The starting design is a nanobody that rests all three CDR loops against helices and adjoining loops of its target, a DUF3795 domain-containing protein from Bacillota.

Target sequence: MNVTNLSKCGYCCDLCKAYSPNILKNDQRKGLSEMWKSCYDLDIPPENIYCDGCKCQKAEAKLIDTECPVRKCDINEEFSHCGECSNYPCDKFNKRKGLSAKEVQKILKADYDVSQYNEYLLAYDNKTRIDEYRRNNKD

Starting nanobody: QVQLVESGGGLVRTGGSLRLSCAASGSTSDILAMKWYRQAPGLQREWIATITSYGGTFYASSVEGRFTGSRENEETVYLYLNNLEPEDTAVYYCEVVLSDDDNEYWGQGTQVTVSS

All structures and binding effects described here are computed predictions, not experimental measurements. Numbering runs sequentially along each chain rather than following an antibody scheme, and residues belong to the nanobody unless marked as the target's.

CDR1 lies against the target helix bearing E103, K106 and I107. CDR2 reaches target residues S38 to D41, while CDR3 gathers around target K106 and forms salt bridges through E95 and D102.

## Design 1: L32Y, V97P, D101E

With L32Y, V97P and D101E, the nanobody is predicted to bind far worse than the parent sequence, meaning the best design so far. In the parent, L32 rests against target E103, K106 and I107, while V97 contacts target K106 and D101 only grazes it. The variant cannot be placed reliably. Tyrosine's bulk or proline's rigid backbone could be responsible.

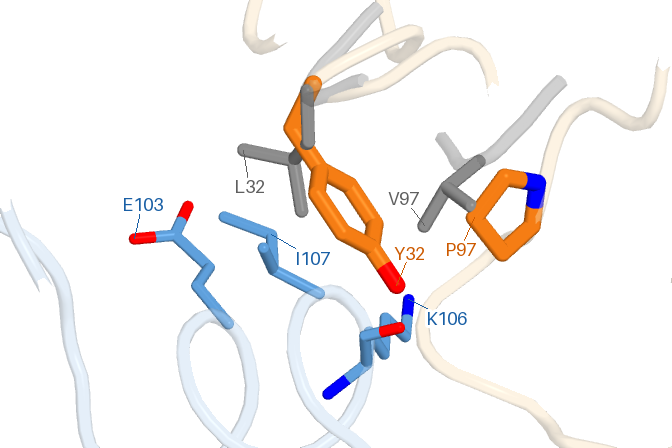
L32Y and V97P overlaid on the parent pose near target E103, K106 and I107, with old side chains gray, new ones orange and target residues blue. Here and below, any dashes link polar atoms that lie close in one sampled model; a bond that most other predictions lack is treated as absent in the text.

## Design 2: F58L

F58L is predicted to impair binding severely. The original CDR2 ring lies against target S38 and D41, and no dependable pose emerges with leucine. Since both side chains are hydrophobic, the ring's size or flatness may be what matters.

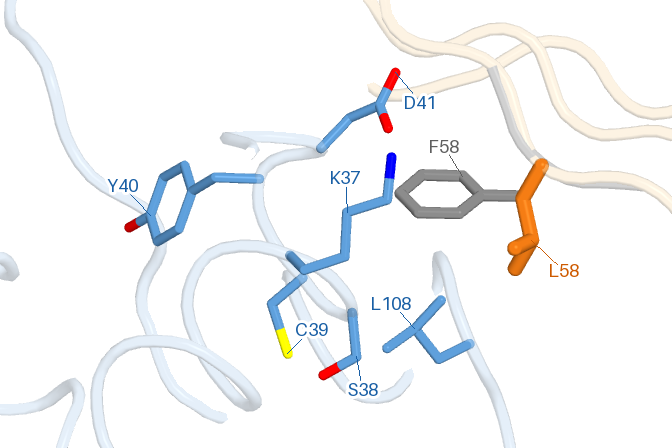
F58L on the parent pose, beside target S38, D41 and L108.

## Design 3: Y54G, T57S, D101N

The combination of Y54G, T57S and D101N is predicted to bind much worse. Y54 in CDR2 nestles against target Y40, L99 and I107 and hydrogen-bonds to the backbone of target C39. The T57 backbone bonds to target D41, and D101 is peripheral. The new contacts are uncertain, and losing the tyrosine is a plausible cause, though not an isolated one.

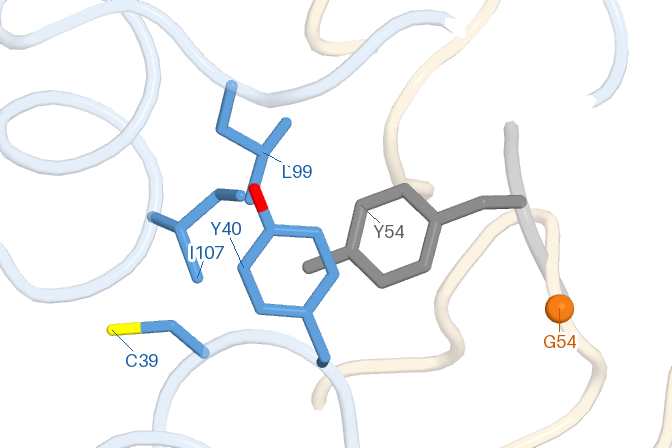
Y54G with target C39, Y40, L99 and I107.

## Design 4: Y54N, S99D, D100H

Together, Y54N, S99D and D100H are predicted to impair binding greatly. No clear pose results. Asparagine probably cannot cover the surface that Y54 does, and aspartate would put a negative charge where S99 hydrogen-bonds to the acidic target E103. D100 only brushes target K106 in the parent.

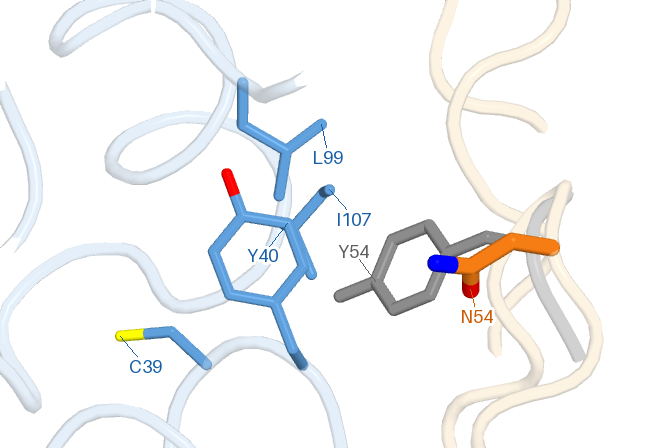
Y54N on the parent pose, among target C39, Y40, L99 and I107.

## Design 5: G56H

The G56H variant is predicted to bind far worse. This CDR2 glycine hardly meets target D41, and the variant's placement is unresolved, so contacts do not explain the loss. The loop may need glycine's small size or backbone freedom.

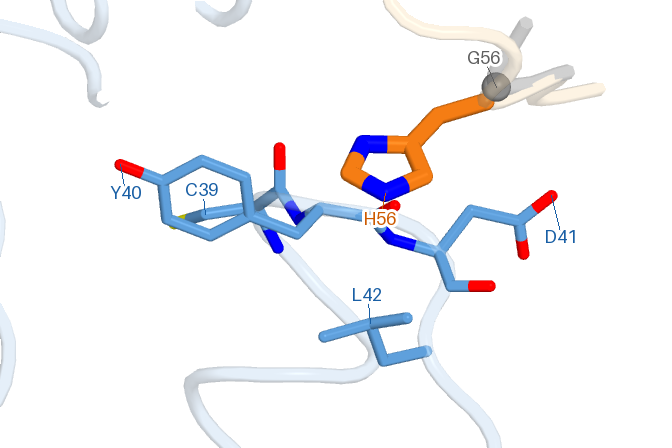
G56H on the parent pose, alongside target residues C39 to L42.

## Design 6: A33W

A33W is predicted to impair binding sharply. A33 in CDR1 has no consistent target contact, but it adjoins L32, which touches the helix. Tryptophan yields no trustworthy pose, perhaps because there is too little room for its large ring.

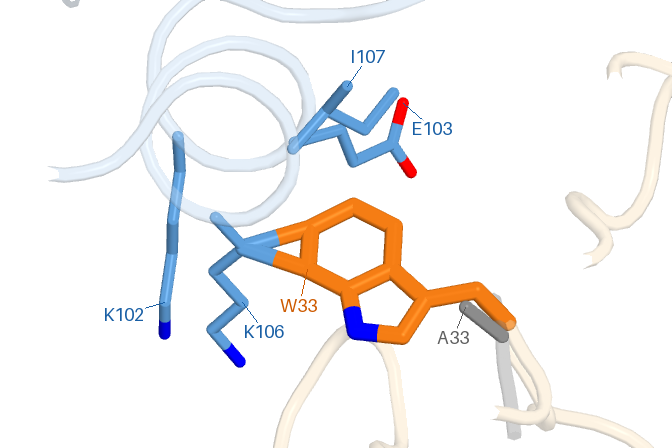
A33W near target K102, E103, K106 and I107.

## Design 7: L32K

Carrying L32K, the nanobody is predicted to bind much worse. Leucine offers a nonpolar surface to target E103, K106 and I107. Lysine could in principle pair with the glutamate, but no reliable arrangement appears. Its charge may be unwelcome beside the target's lysine and isoleucine.

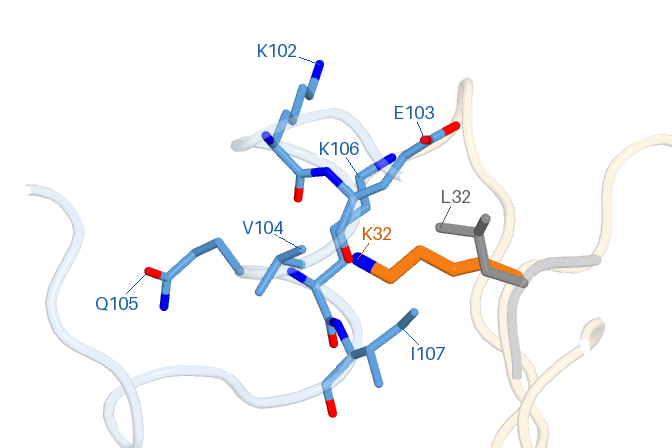
L32K on the parent pose, against target residues K102 to I107.

## Design 8: K35R, T50G, D100S

K35R, T50G and D100S together are predicted to improve binding. K35 in CDR1 hydrogen-bonds to the backbone of target K106 and I107 and leans on the latter. Arginine keeps the bond to target I107 and lies against target K109, despite their like charges. T50G removes a glancing contact with target I107, while position 100 stays marginal.

The surroundings shift too. A33 now meets target I107, and T52 touches target C39 and bonds to its backbone. Y54 trades its bond to that backbone for one to the backbone of target K97, T57 loses its bond to target D41, and F58 leaves target S38 to lie on target I107 and L108. Glycine may let CDR2 settle differently, but no single mutation can be credited. All three enter the parent sequence.

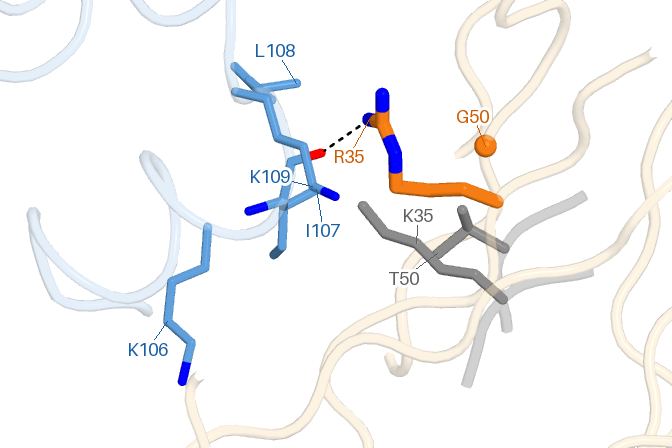
K35R and T50G with target K106, I107, L108 and K109.

## Design 9: G55T

G55T is predicted to bind far worse than the new parent sequence. G55 only skims target D41, and the variant has no dependable pose, so contacts say little. A branched side chain may strain this part of CDR2.

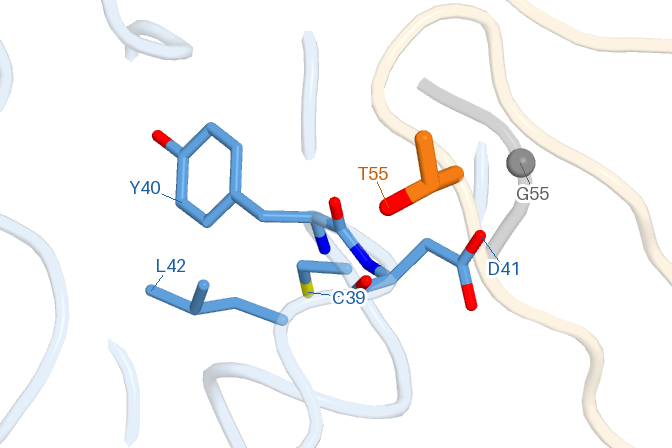
G55T on the parent pose, near target residues C39 to L42.

## Design 10: L32V, T52A, F58L

Combining L32V, T52A and F58L is predicted to impair binding severely. All three original residues touch target I107, and each replacement is smaller. Alanine also lacks the hydroxyl for bonding to the backbone of target C39. Looser packing is a reasonable inference, although the new geometry is unclear.

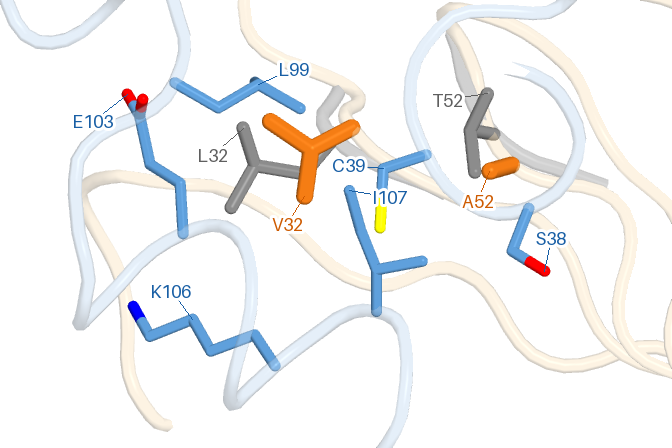
L32V and T52A with target C39, E103, K106 and I107.

## Design 11: F58I

With F58I alone, the design is predicted to bind much worse. Phenylalanine covers target I107 and L108, whereas isoleucine gives no settled pose. As with leucine earlier, an aliphatic side chain seems a poor substitute for the ring.

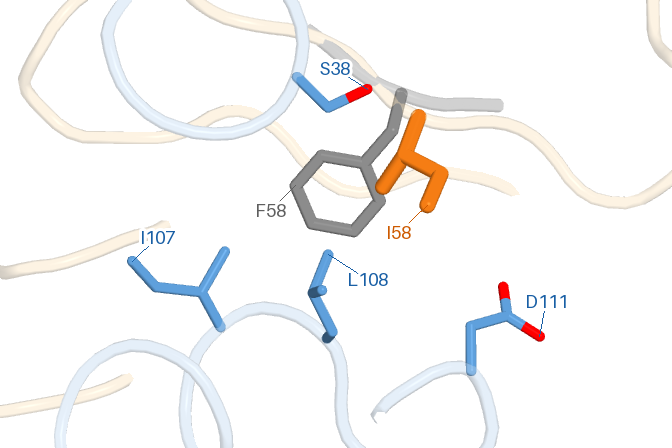
F58I beside target S38, I107, L108 and D111.

## Design 12: L98K, S99N, D101G

The CDR3 mutations L98K, S99N and D101G are predicted to impair binding greatly. All three parent residues hydrogen-bond to target K106 through their backbones. Such bonds depend on loop shape, which new side chains and a flexible glycine might disturb. The variant's own contacts cannot be assigned.

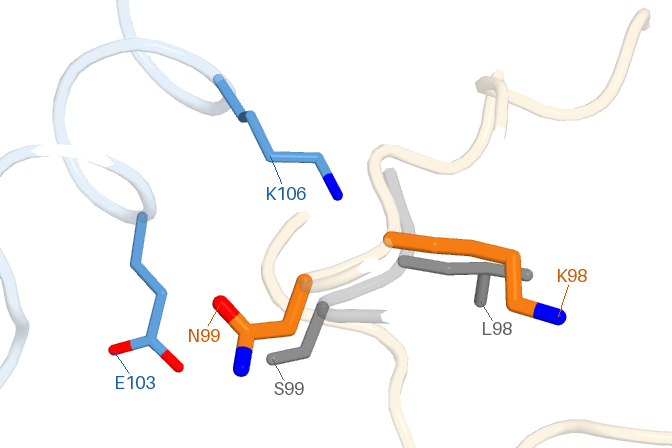
L98K and S99N on the parent pose, near target E103 and K106.

## Design 13: Y54F, G55A, F58V

A design bearing Y54F, G55A and F58V is predicted to bind far worse. It loses the hydroxyl that bonds to the backbone of target K97, adds a methyl group near target D41, and removes the ring covering target I107 and L108. No reliable pose emerges, and any of these changes could contribute.

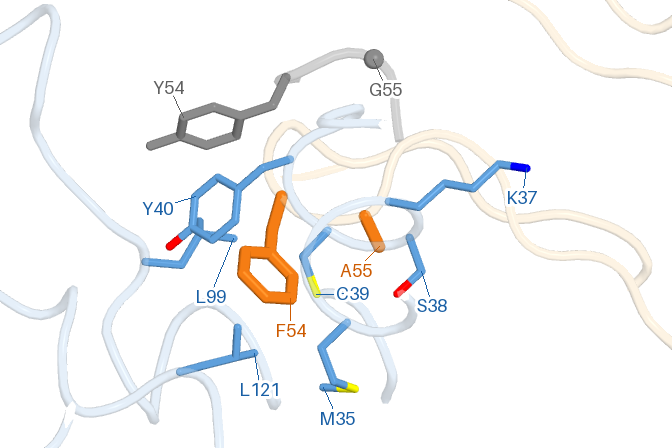
Y54F and G55A on the parent pose, with target S38, C39, Y40 and L99.

## Design 14: A33V

A33V is predicted to impair binding sharply. Valine touches target I107 as alanine does, and R35 gains a bond to the backbone of target K106. However, T52 stops packing against target C39, and E95 loses its salt bridge to target K109. The extra bulk may nudge the interface out of alignment.

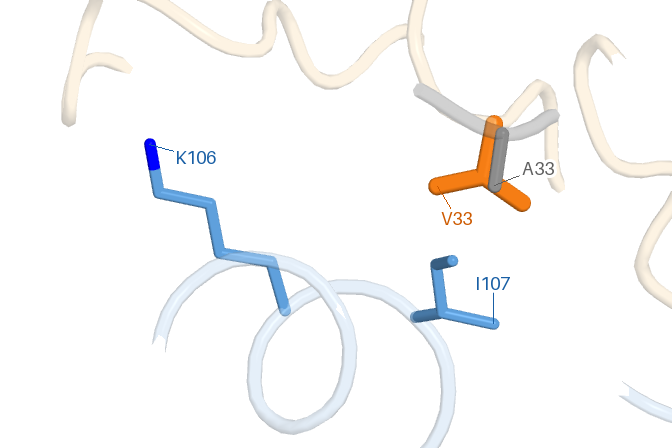
A33V next to target K106 and I107.

## Design 15: Y54L

The Y54L design is predicted to bind much worse. Leucine still contacts target Y40 and L99 but cannot make tyrosine's bond to the backbone of target K97. T52's packing against target C39 and D101's backbone bond to target K106 also disappear. Hydrophobic contact alone therefore seems insufficient here.

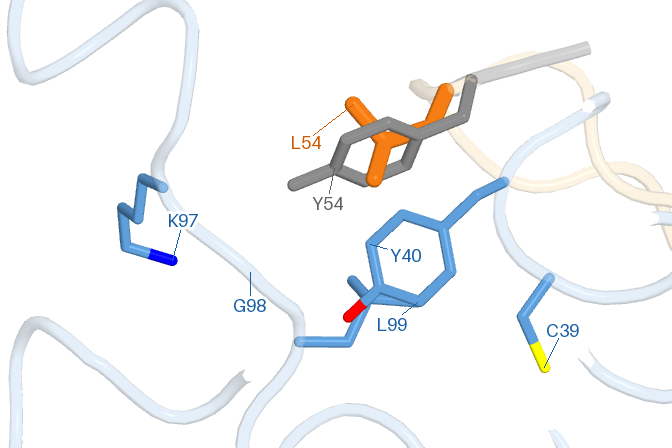
Y54L with target C39, Y40, K97, G98 and L99.

## Design 16: T52I, Y54G, S99G

T52I, Y54G and S99G are jointly predicted to impair binding severely. They remove the hydroxyl directed at target C39 and the ring resting on target Y40 and L99, and may loosen CDR3 beside target K106. The variant's placement is uncertain, and these effects cannot be separated.

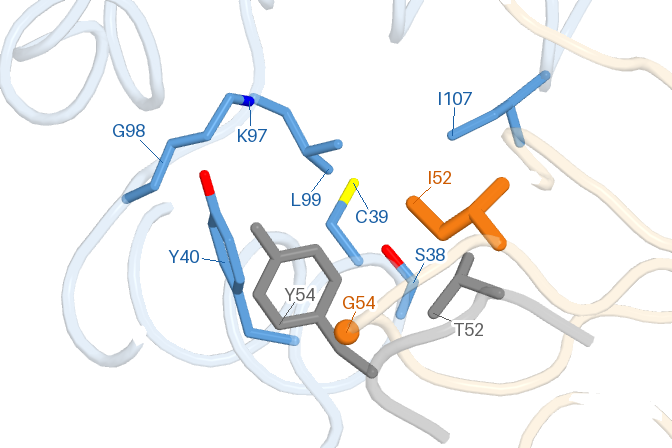
T52I and Y54G on the parent pose, among target C39, Y40, K97, L99 and I107.

## Design 17: L32H

After L32H, the nanobody is predicted to bind far worse. Leucine's fit against target E103, K106 and I107 gives way to an unresolved pose. Taken with the lysine result, this suggests that the helix prefers a nonpolar partner of leucine's shape.

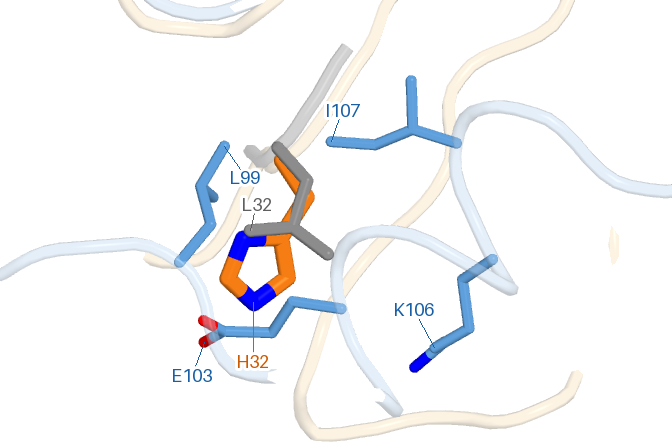
L32H on the parent pose, by target L99, E103, K106 and I107.

## Design 18: V97I

V97I is predicted to improve binding. Both valine and isoleucine sit against target K106, so this CDR3 position gains no new partner. The extra carbon may fit more snugly along the hydrocarbon part of the lysine. The mutation is kept.

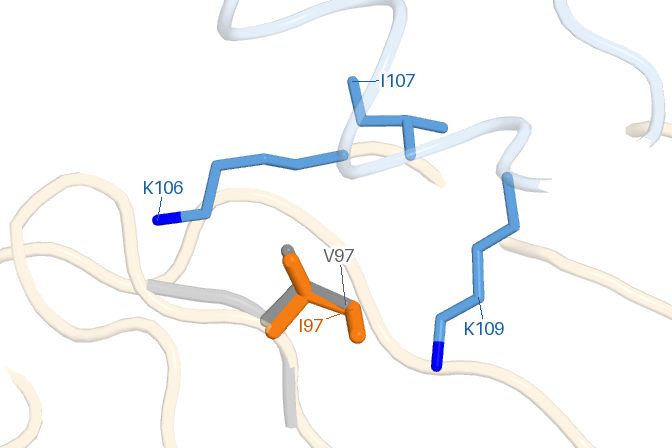
V97I with target K106, I107 and K109.

## The resulting nanobody

Design 18 is the best overall. It carries K35R, T50G, V97I and D100S, has a confidently modelled interface, and is predicted to bind far better than the starting design.

Final sequence: QVQLVESGGGLVRTGGSLRLSCAASGSTSDILAMRWYRQAPGLQREWIAGITSYGGTFYASSVEGRFTGSRENEETVYLYLNNLEPEDTAVYYCEVILSSDDNEYWGQGTQVTVSS

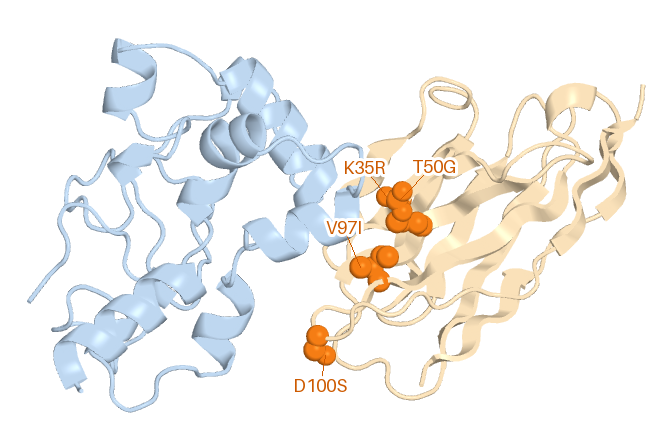
The whole final complex, with the target pale blue, the nanobody pale orange and side chains that differ from the start as orange spheres.

The predictions favor a binder that closely surrounds target I107, using leucine at 32, a small alanine at 33, threonine at 52 and an aromatic ring at 58. In CDR2 they favor side chains that both pack and hydrogen-bond: T52 at target C39, and Y54 against target Y40 and L99 with a bond to the backbone of target K97.

Target K106 is the other focus, held by nonpolar I97, the backbones of L98, S99 and D101, and acidic D102. Nearby, E95 pairs with target K109 and R35 bonds to the backbone of target I107, though the arginine is supported only together with G50 and S100.

The predictions argue against polar or charged replacements at 32, added bulk at 33, aliphatic substitutes for the rings at 54 and 58, and larger residues in place of the glycines at 55 and 56.